Minibinder substitutions against a TrmB-domain protein

A tyrosine on one of the target's helices sits in the middle of the site, with basic side chains and a small hydrophobic patch around it. The target is a transcription regulator TrmB N-terminal domain-containing protein from the TACK group, and the binder is an 81-residue helical minibinder. All structures and outcomes here are model predictions, not experimental results.

Target sequence: MAKAANIKRKIQEEELLQILKEKGPLTRTELMEITGVPRTTLYDKLVKLILKGKVRKVPVKGNGRGRPKVYYEVVS

Starting binder: SIIALLAAANGYSDDQLDRLADLIARRFIRTSSSPDDEDAFEDYFDSLFQQARGISPDTASLLVRRMMRYYLFYRRLRRQQ

Here is the predicted structure of the unmutated complex.
């Protein structure tokens, strides 16, 4: 129990990219639900993929009222 | 400026990266209209590294881990007082 609090599911950049290819565009919340990976770990991987030109942030999808949503999708 | 610091960050020591991460988190907490919104913080950093150009993915990753710790710490302090 105690060690489980510090052991988080990891994801490789390639796995994240494949999920976005198959199911994208997706929000960070949707990625967390699909992968079980913590928010900061996902953001770390997304930042790297964006800087490599493999992923981009897209405009709010569906334009609901309230807070804007950020989606991620594969470039090309 | 933070953008100038980010543009030079690829060559920074661990202490310099830590100080830059702290500065980014504190600047956001002090200046944002939505300081409790983690998505707004991530959007803020995304804008900074887009403007800085040339920051490597590895340097950005090191900054992300450090600045999220500082942001969550300062956000918690702000919520308590």
């Amino acid at each position: 129990m105690a060690k489980a609090a510090n052991i988080k599911r990891k994801i490789q950049e390639e796995e994240l990219l494949q999920i976005l290819k198959e199911k994208g565009p997706l929000t960070r919340t949707e990625l967390m639900e699909i992968t079980g990976v913590p928010r900061t770990t996902l953001y770390d991987k997304l930042v790297k993929l964006i800087l490599k030109g493999k992923v981009r942030k897209v405009p709010v999808k569906g334009n609901g009222r309230g807070r804007p949503k950020v989606y991620y999708e594969v470039v090309s | 400026s933070i953008i100038a610091l980010l543009a030079a960050a690829n060559g920074y020591s661990d202490d310099q990266l830590d100080r830059l991460a702290d500065l980014i988190a504190r600047r956001f907490i002090r200046t944002s209209s939505s300081p409790d919104d983690e998505d707004a913080f991530e959007d803020y950093f995304d804008s900074l590294f887009q403007q800085a150009r040339g920051i490597s993915p590895d340097t950005a990753s090191l900054l992300v881990r450090r600045m999220m710790r500082y942001y969550l710490f300062y956000r918690r302090l702000r919520r308590q007082q």

The tyrosine is target Y43. Binder helix 3 runs past it and offers acidic side chains to target R28, R39 and K57, while helix 4 covers the target from T40 to K52. Residues below belong to the binder unless marked as the target's. Each trial modifies the parent, meaning the best design so far, and is compared with it.

1. The thing to know about F45→L is that it strengthens the predicted interaction. Both side chains rest against target Y43 from helix 3, and the smaller leucine may fit the ring better. The contacts do not explain the gain, since F49 loses target I50 and L51, and I55 also loses target L51. This variant becomes the parent.

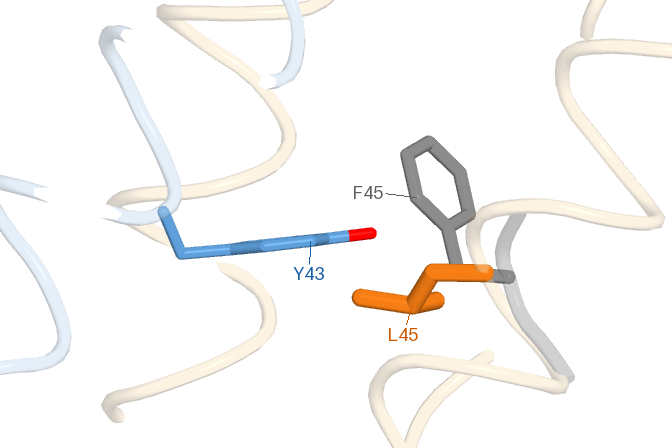
F45→L beside target Y43, with the old side chain gray, the new one orange and the target blue. Dashes in these pictures mark polar contacts in a single prediction; only those that persist from model to model count as bonds in the text.

2. The predicted binding outcome for D39→Y + A40→Y + E42→Q is a large loss. These helix 3 substitutions replace the salt bridges from D39 and E42 to target R28 and R39 with packing and hydrogen bonds. Y40 gains a hold on target R67, but M68 leaves target T40. Removing two charges beside arginines is a plausible cause, though no substitution is isolated. The parent stays.

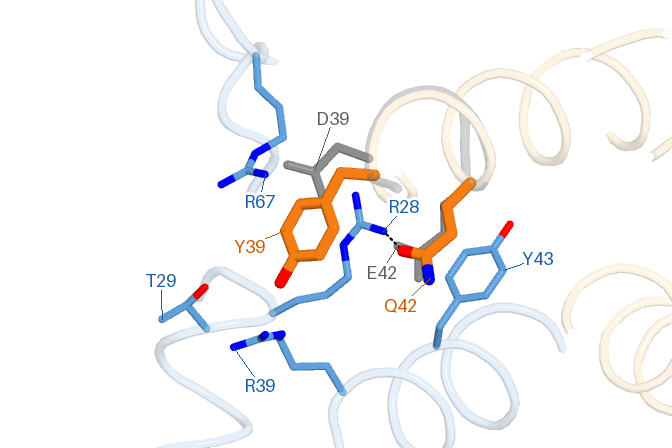
E42→Q and D39→Y among target R28, R39, Y43 and R67.

3. With E42→R, binding drops sharply, per model. E42 pairs with target R28 and R39 and lies against target Y43, whereas the arginine variant cannot be placed reliably. A positive charge here probably repels both arginines. E42 is retained.

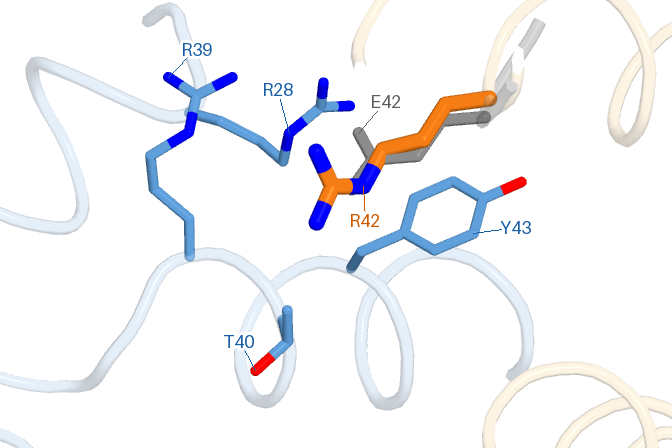
E42→R near target R28, R39, T40 and Y43.

4. F49→V weakens the modelled interaction. The helix 3 phenylalanine covers target V47; valine touches target L51 instead, and S61 loses its hydrogen bond to target D44. The short, branched side chain likely fills this hydrophobic patch less well. The parent is unchanged.

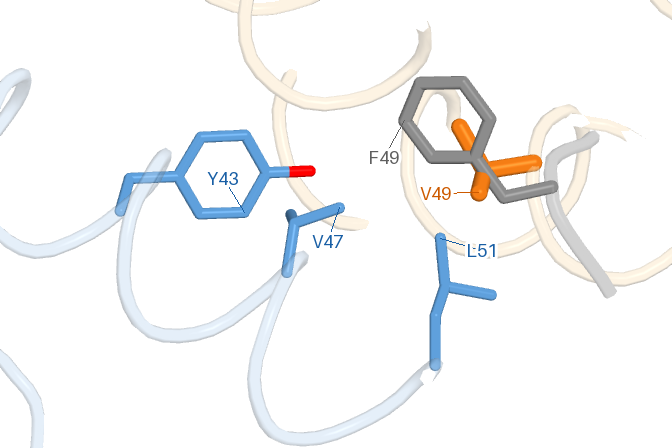
F49→V with target Y43, V47 and L51.

5. For I29→L + E38→D + M67→A, the computed outcome is a wash. Positions 29 in helix 2 and 67 in helix 4 have no lasting target contact before or after. In helix 3, the shorter D38 still leans on target R39 but loses the salt bridge, suggesting that this pair is dispensable. V64 also slips off target D44. None is kept.

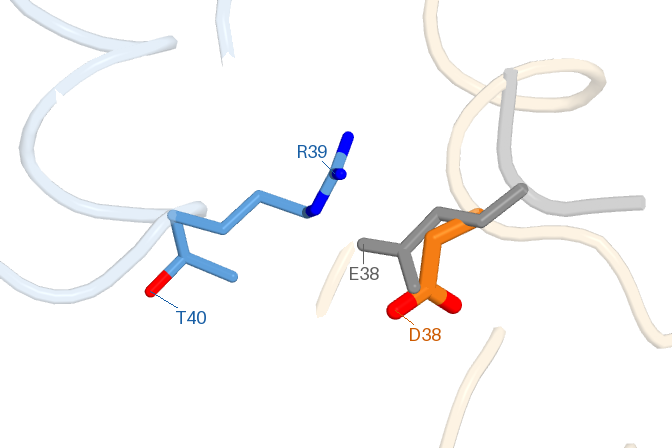
E38→D beside target R39 and T40.

6. With L45→F + D46→Y + V64→L, predicted binding falls steeply. All three parent residues touch target Y43, and D46 also hydrogen-bonds to it and pairs with target K57. The variant has no dependable bound arrangement. Three larger side chains may crowd the tyrosine, and the lost charge may add to the cost. The parent stands.

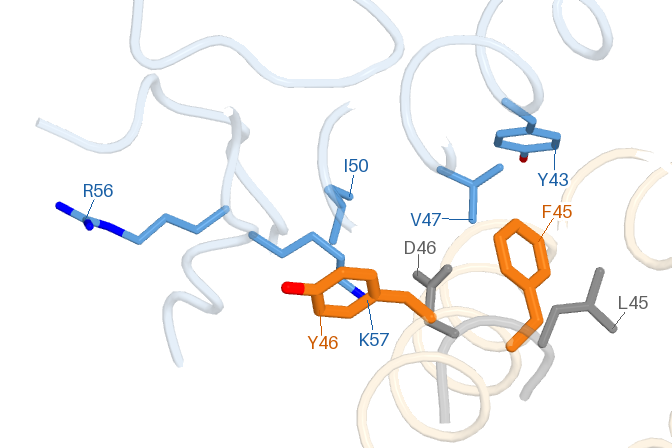
D46→Y and L45→F near target Y43, V47, I50 and K57.

7. E38→W leaves the predicted interaction about where it is. Tryptophan gives up the salt bridge to target R39 but lies against both target R39 and T40. Either the added packing offsets the loss or the charge matters little here. The parent keeps E38.

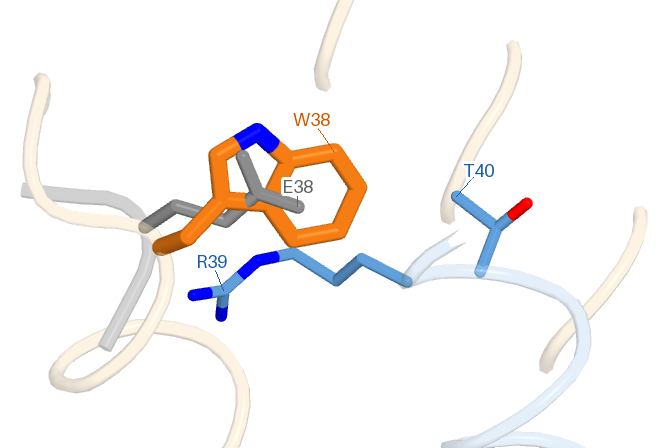
E38→W beside target R39 and T40.

8. The modelled outcome for S61→D is a large loss. The helix 4 serine hydrogen-bonds to target D44 and sits against target K48. With aspartate, the model finds no convincing complex, probably because a hydrogen-bond donor has become a negative charge facing another acid. S61 stays.

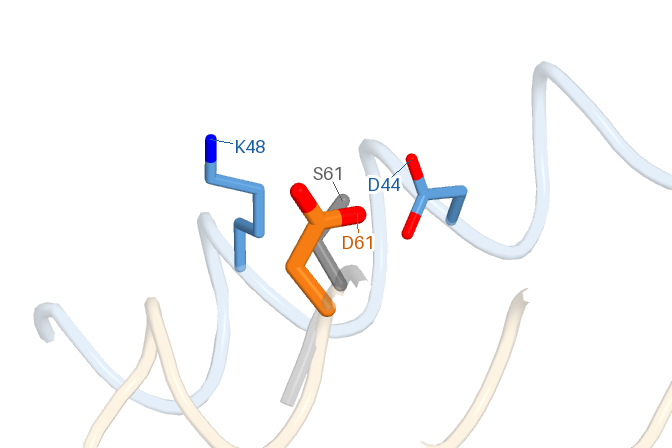
S61→D with target D44 and K48.

9. With D39→L + D46→W + V64→N + R65→Y, binding drops a long way, per model. The set removes the charges that pair with target R28, R39, K57 and D44, and puts a polar amide where V64 meets target Y43 and V47. The binder's placement becomes uncertain, and the loss cannot be assigned to one substitution. All four are discarded.

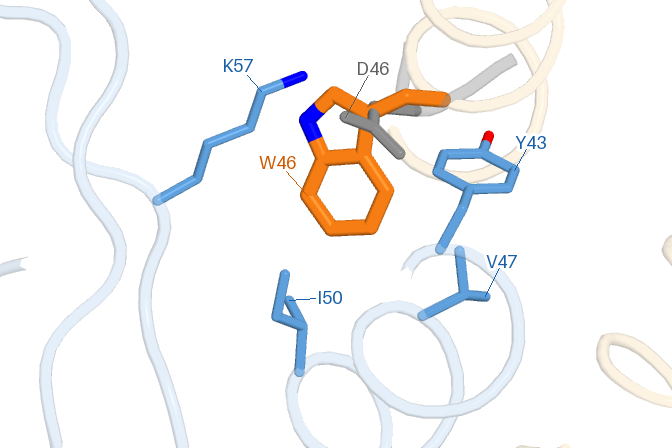
D46→W near target Y43, V47, I50 and K57.

10. The thing to know about S34→E + E42→Q + M68→H is that it strengthens the computed interaction. Loop position 34, previously without a stable contact, forms a salt bridge to target R67. Q42 trades its salt bridges for hydrogen bonds to target R28 and the backbone of target R39. In helix 4, H68 keeps target T40 and adds target Y43. Elsewhere, D39 gains bonds to target R28 and R67, D46 reaches target Y72, and D58 loses target K48. Since E42→Q also appears in trial 2, its companions seem to matter, but none earns the credit alone. This is the new parent.

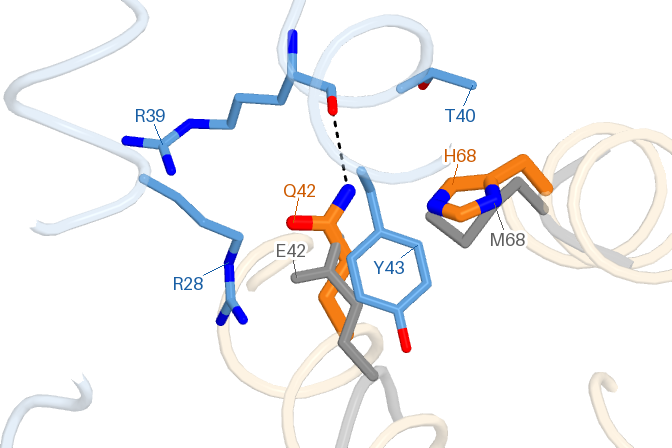
E42→Q and M68→H with target R28, R39, T40 and Y43.

11. Against the parent, the predicted outcome for S61→T is a loss. Threonine still touches target K48 but misses the hydrogen bond to target D44, and V64 loses contact with that aspartate too. The extra methyl may turn the hydroxyl away in a tight space. Serine is retained.

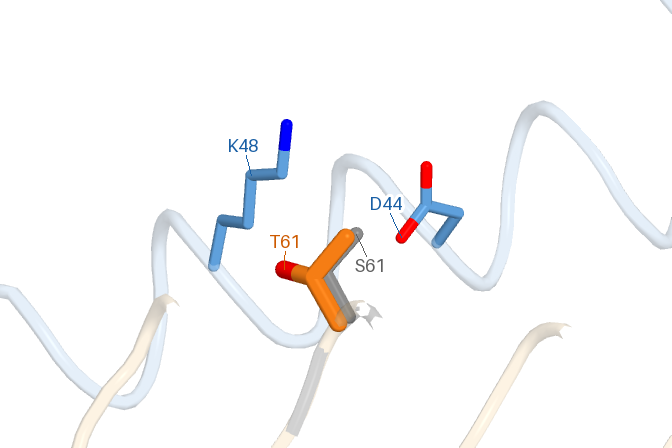
S61→T with target D44 and K48.

12. With E38→Q + D39→R + D46→E + P57→Y, modelled binding falls sharply. In the parent, E38 only grazes the target, D39 pairs with target R28, R39 and R67, D46 bonds to target R28, Y43 and Y72, and P57 in helix 4 nestles against target K48, L51 and K52. No trustworthy complex emerges for the variant. Charge reversal at 39 is a likely contributor, though it is not tested alone. The parent stays.

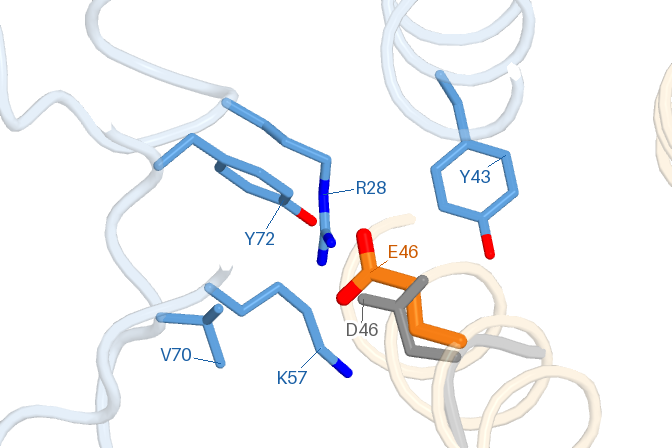
D46→E, overlaid on the parent's pose, with target R28, Y43, K57 and Y72.

13. Q50→E strengthens the predicted interaction. The helix 3 glutamine only brushes target K57, while glutamate lies against it and forms a salt bridge. The two side chains are nearly the same size, so the charge probably accounts for the gain. This variant becomes the parent.

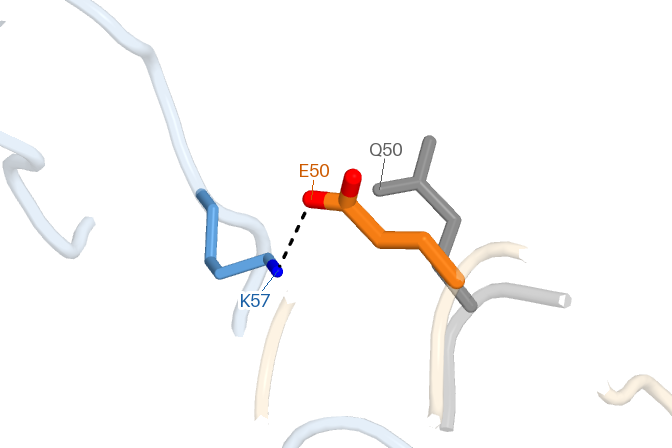
Q50→E beside target K57.

14. The computed outcome for L5→M is a wash. Neither side chain at this helix 1 position keeps contact with the target, which fits the result. L5 stays.

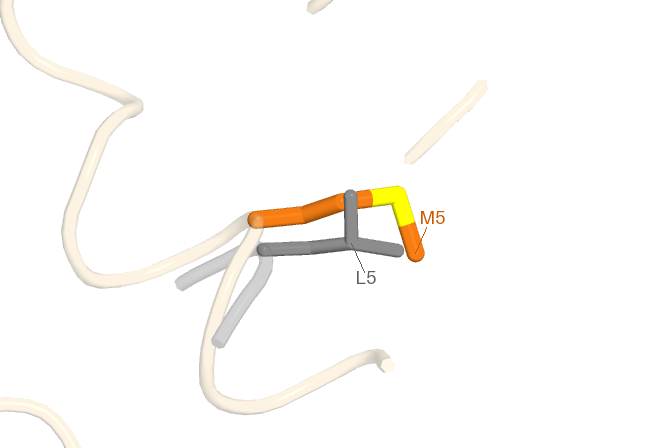
L5→M, with no target residue near enough to draw.

15. With L6→M + G11→S + S47→R + L72→F, binding rises, per model. Positions 6 and 11 in helix 1 and 47 in helix 3 have no stable target contact in either form, and F72 in helix 4 only just reaches target T40. The unchanged E38 gains packing against target R39 and a hydrogen bond to the backbone of target T40. The effect may be indirect, through how the helices settle, but the contacts do not identify its source. All four are carried forward.

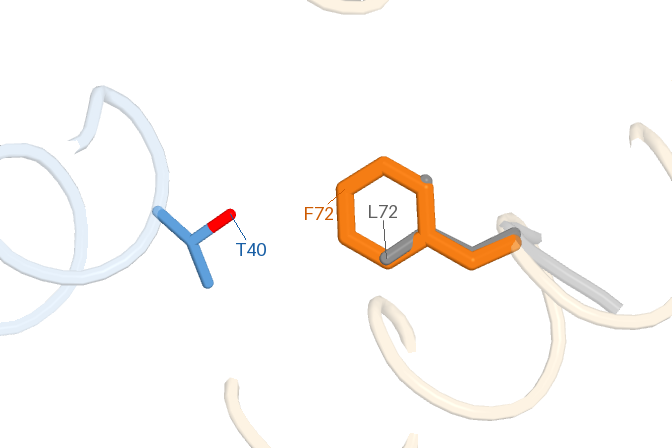
L72→F near target T40.

16. E34→Q + D46→A + A60→I greatly weakens the predicted interaction. Glutamine lacks the charge that pairs with target R67, and alanine cannot make the side-chain bonds of D46 to target R28, K57, Y43 and Y72. Isoleucine adds bulk where A60, in helix 4, skims target V47 and L51. The variant has no reliable placement, plausibly because so much polar bonding is removed. The parent stands.

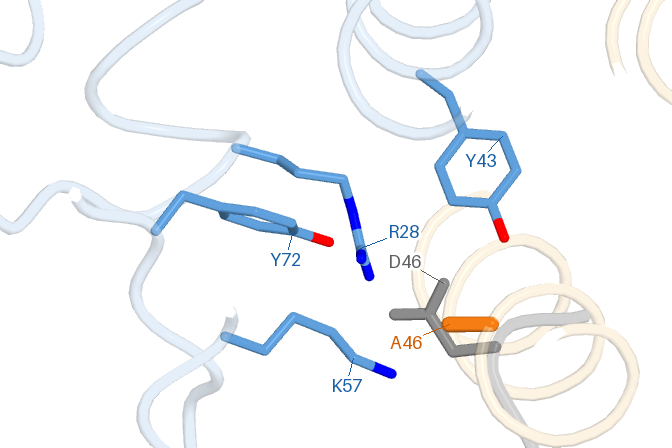
D46→A, overlaid on the parent's pose, with target R28, Y43, K57 and Y72.

The best design comes from trial 15 and is predicted to bind far better than the start, with a confidently modelled interface. It carries L6→M + G11→S + S34→E + E42→Q + F45→L + S47→R + Q50→E + M68→H + L72→F.

Final binder: SIIALMAAANSYSDDQLDRLADLIARRFIRTSSEPDDEDAFQDYLDRLFEQARGISPDTASLLVRRMHRYYFFYRRLRRQQ

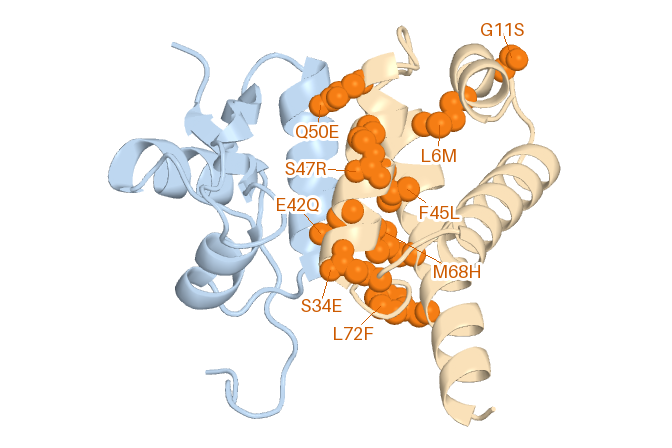
The final complex, with the target pale blue, the binder pale orange and side chains that differ from the start as orange spheres.

The predictions favor an acidic binder face opposite target R28, R39, K57 and R67, supplied by E34, D37, D39, D43, D46 and E50. Of these, only E50 is supported by a single substitution. Every variant that replaces D39 or D46 fares far worse, though always alongside other changes. Position 42 accommodates glutamate or, in suitable company, glutamine, while position 38 tolerates both aspartate and tryptophan.

Around target Y43 and V47, the favored packing comes from medium-sized L45, V64 and H68 and a large hydrophobe at 49, with P57 against target L51. Target D44 is best met by a small hydrogen-bond donor, S61, with R65 providing a salt bridge. The predictions argue against positive charge facing the target's arginines, an acid or a branched side chain at 61, shrinking F49, and crowding the central tyrosine with bulky replacements for D46.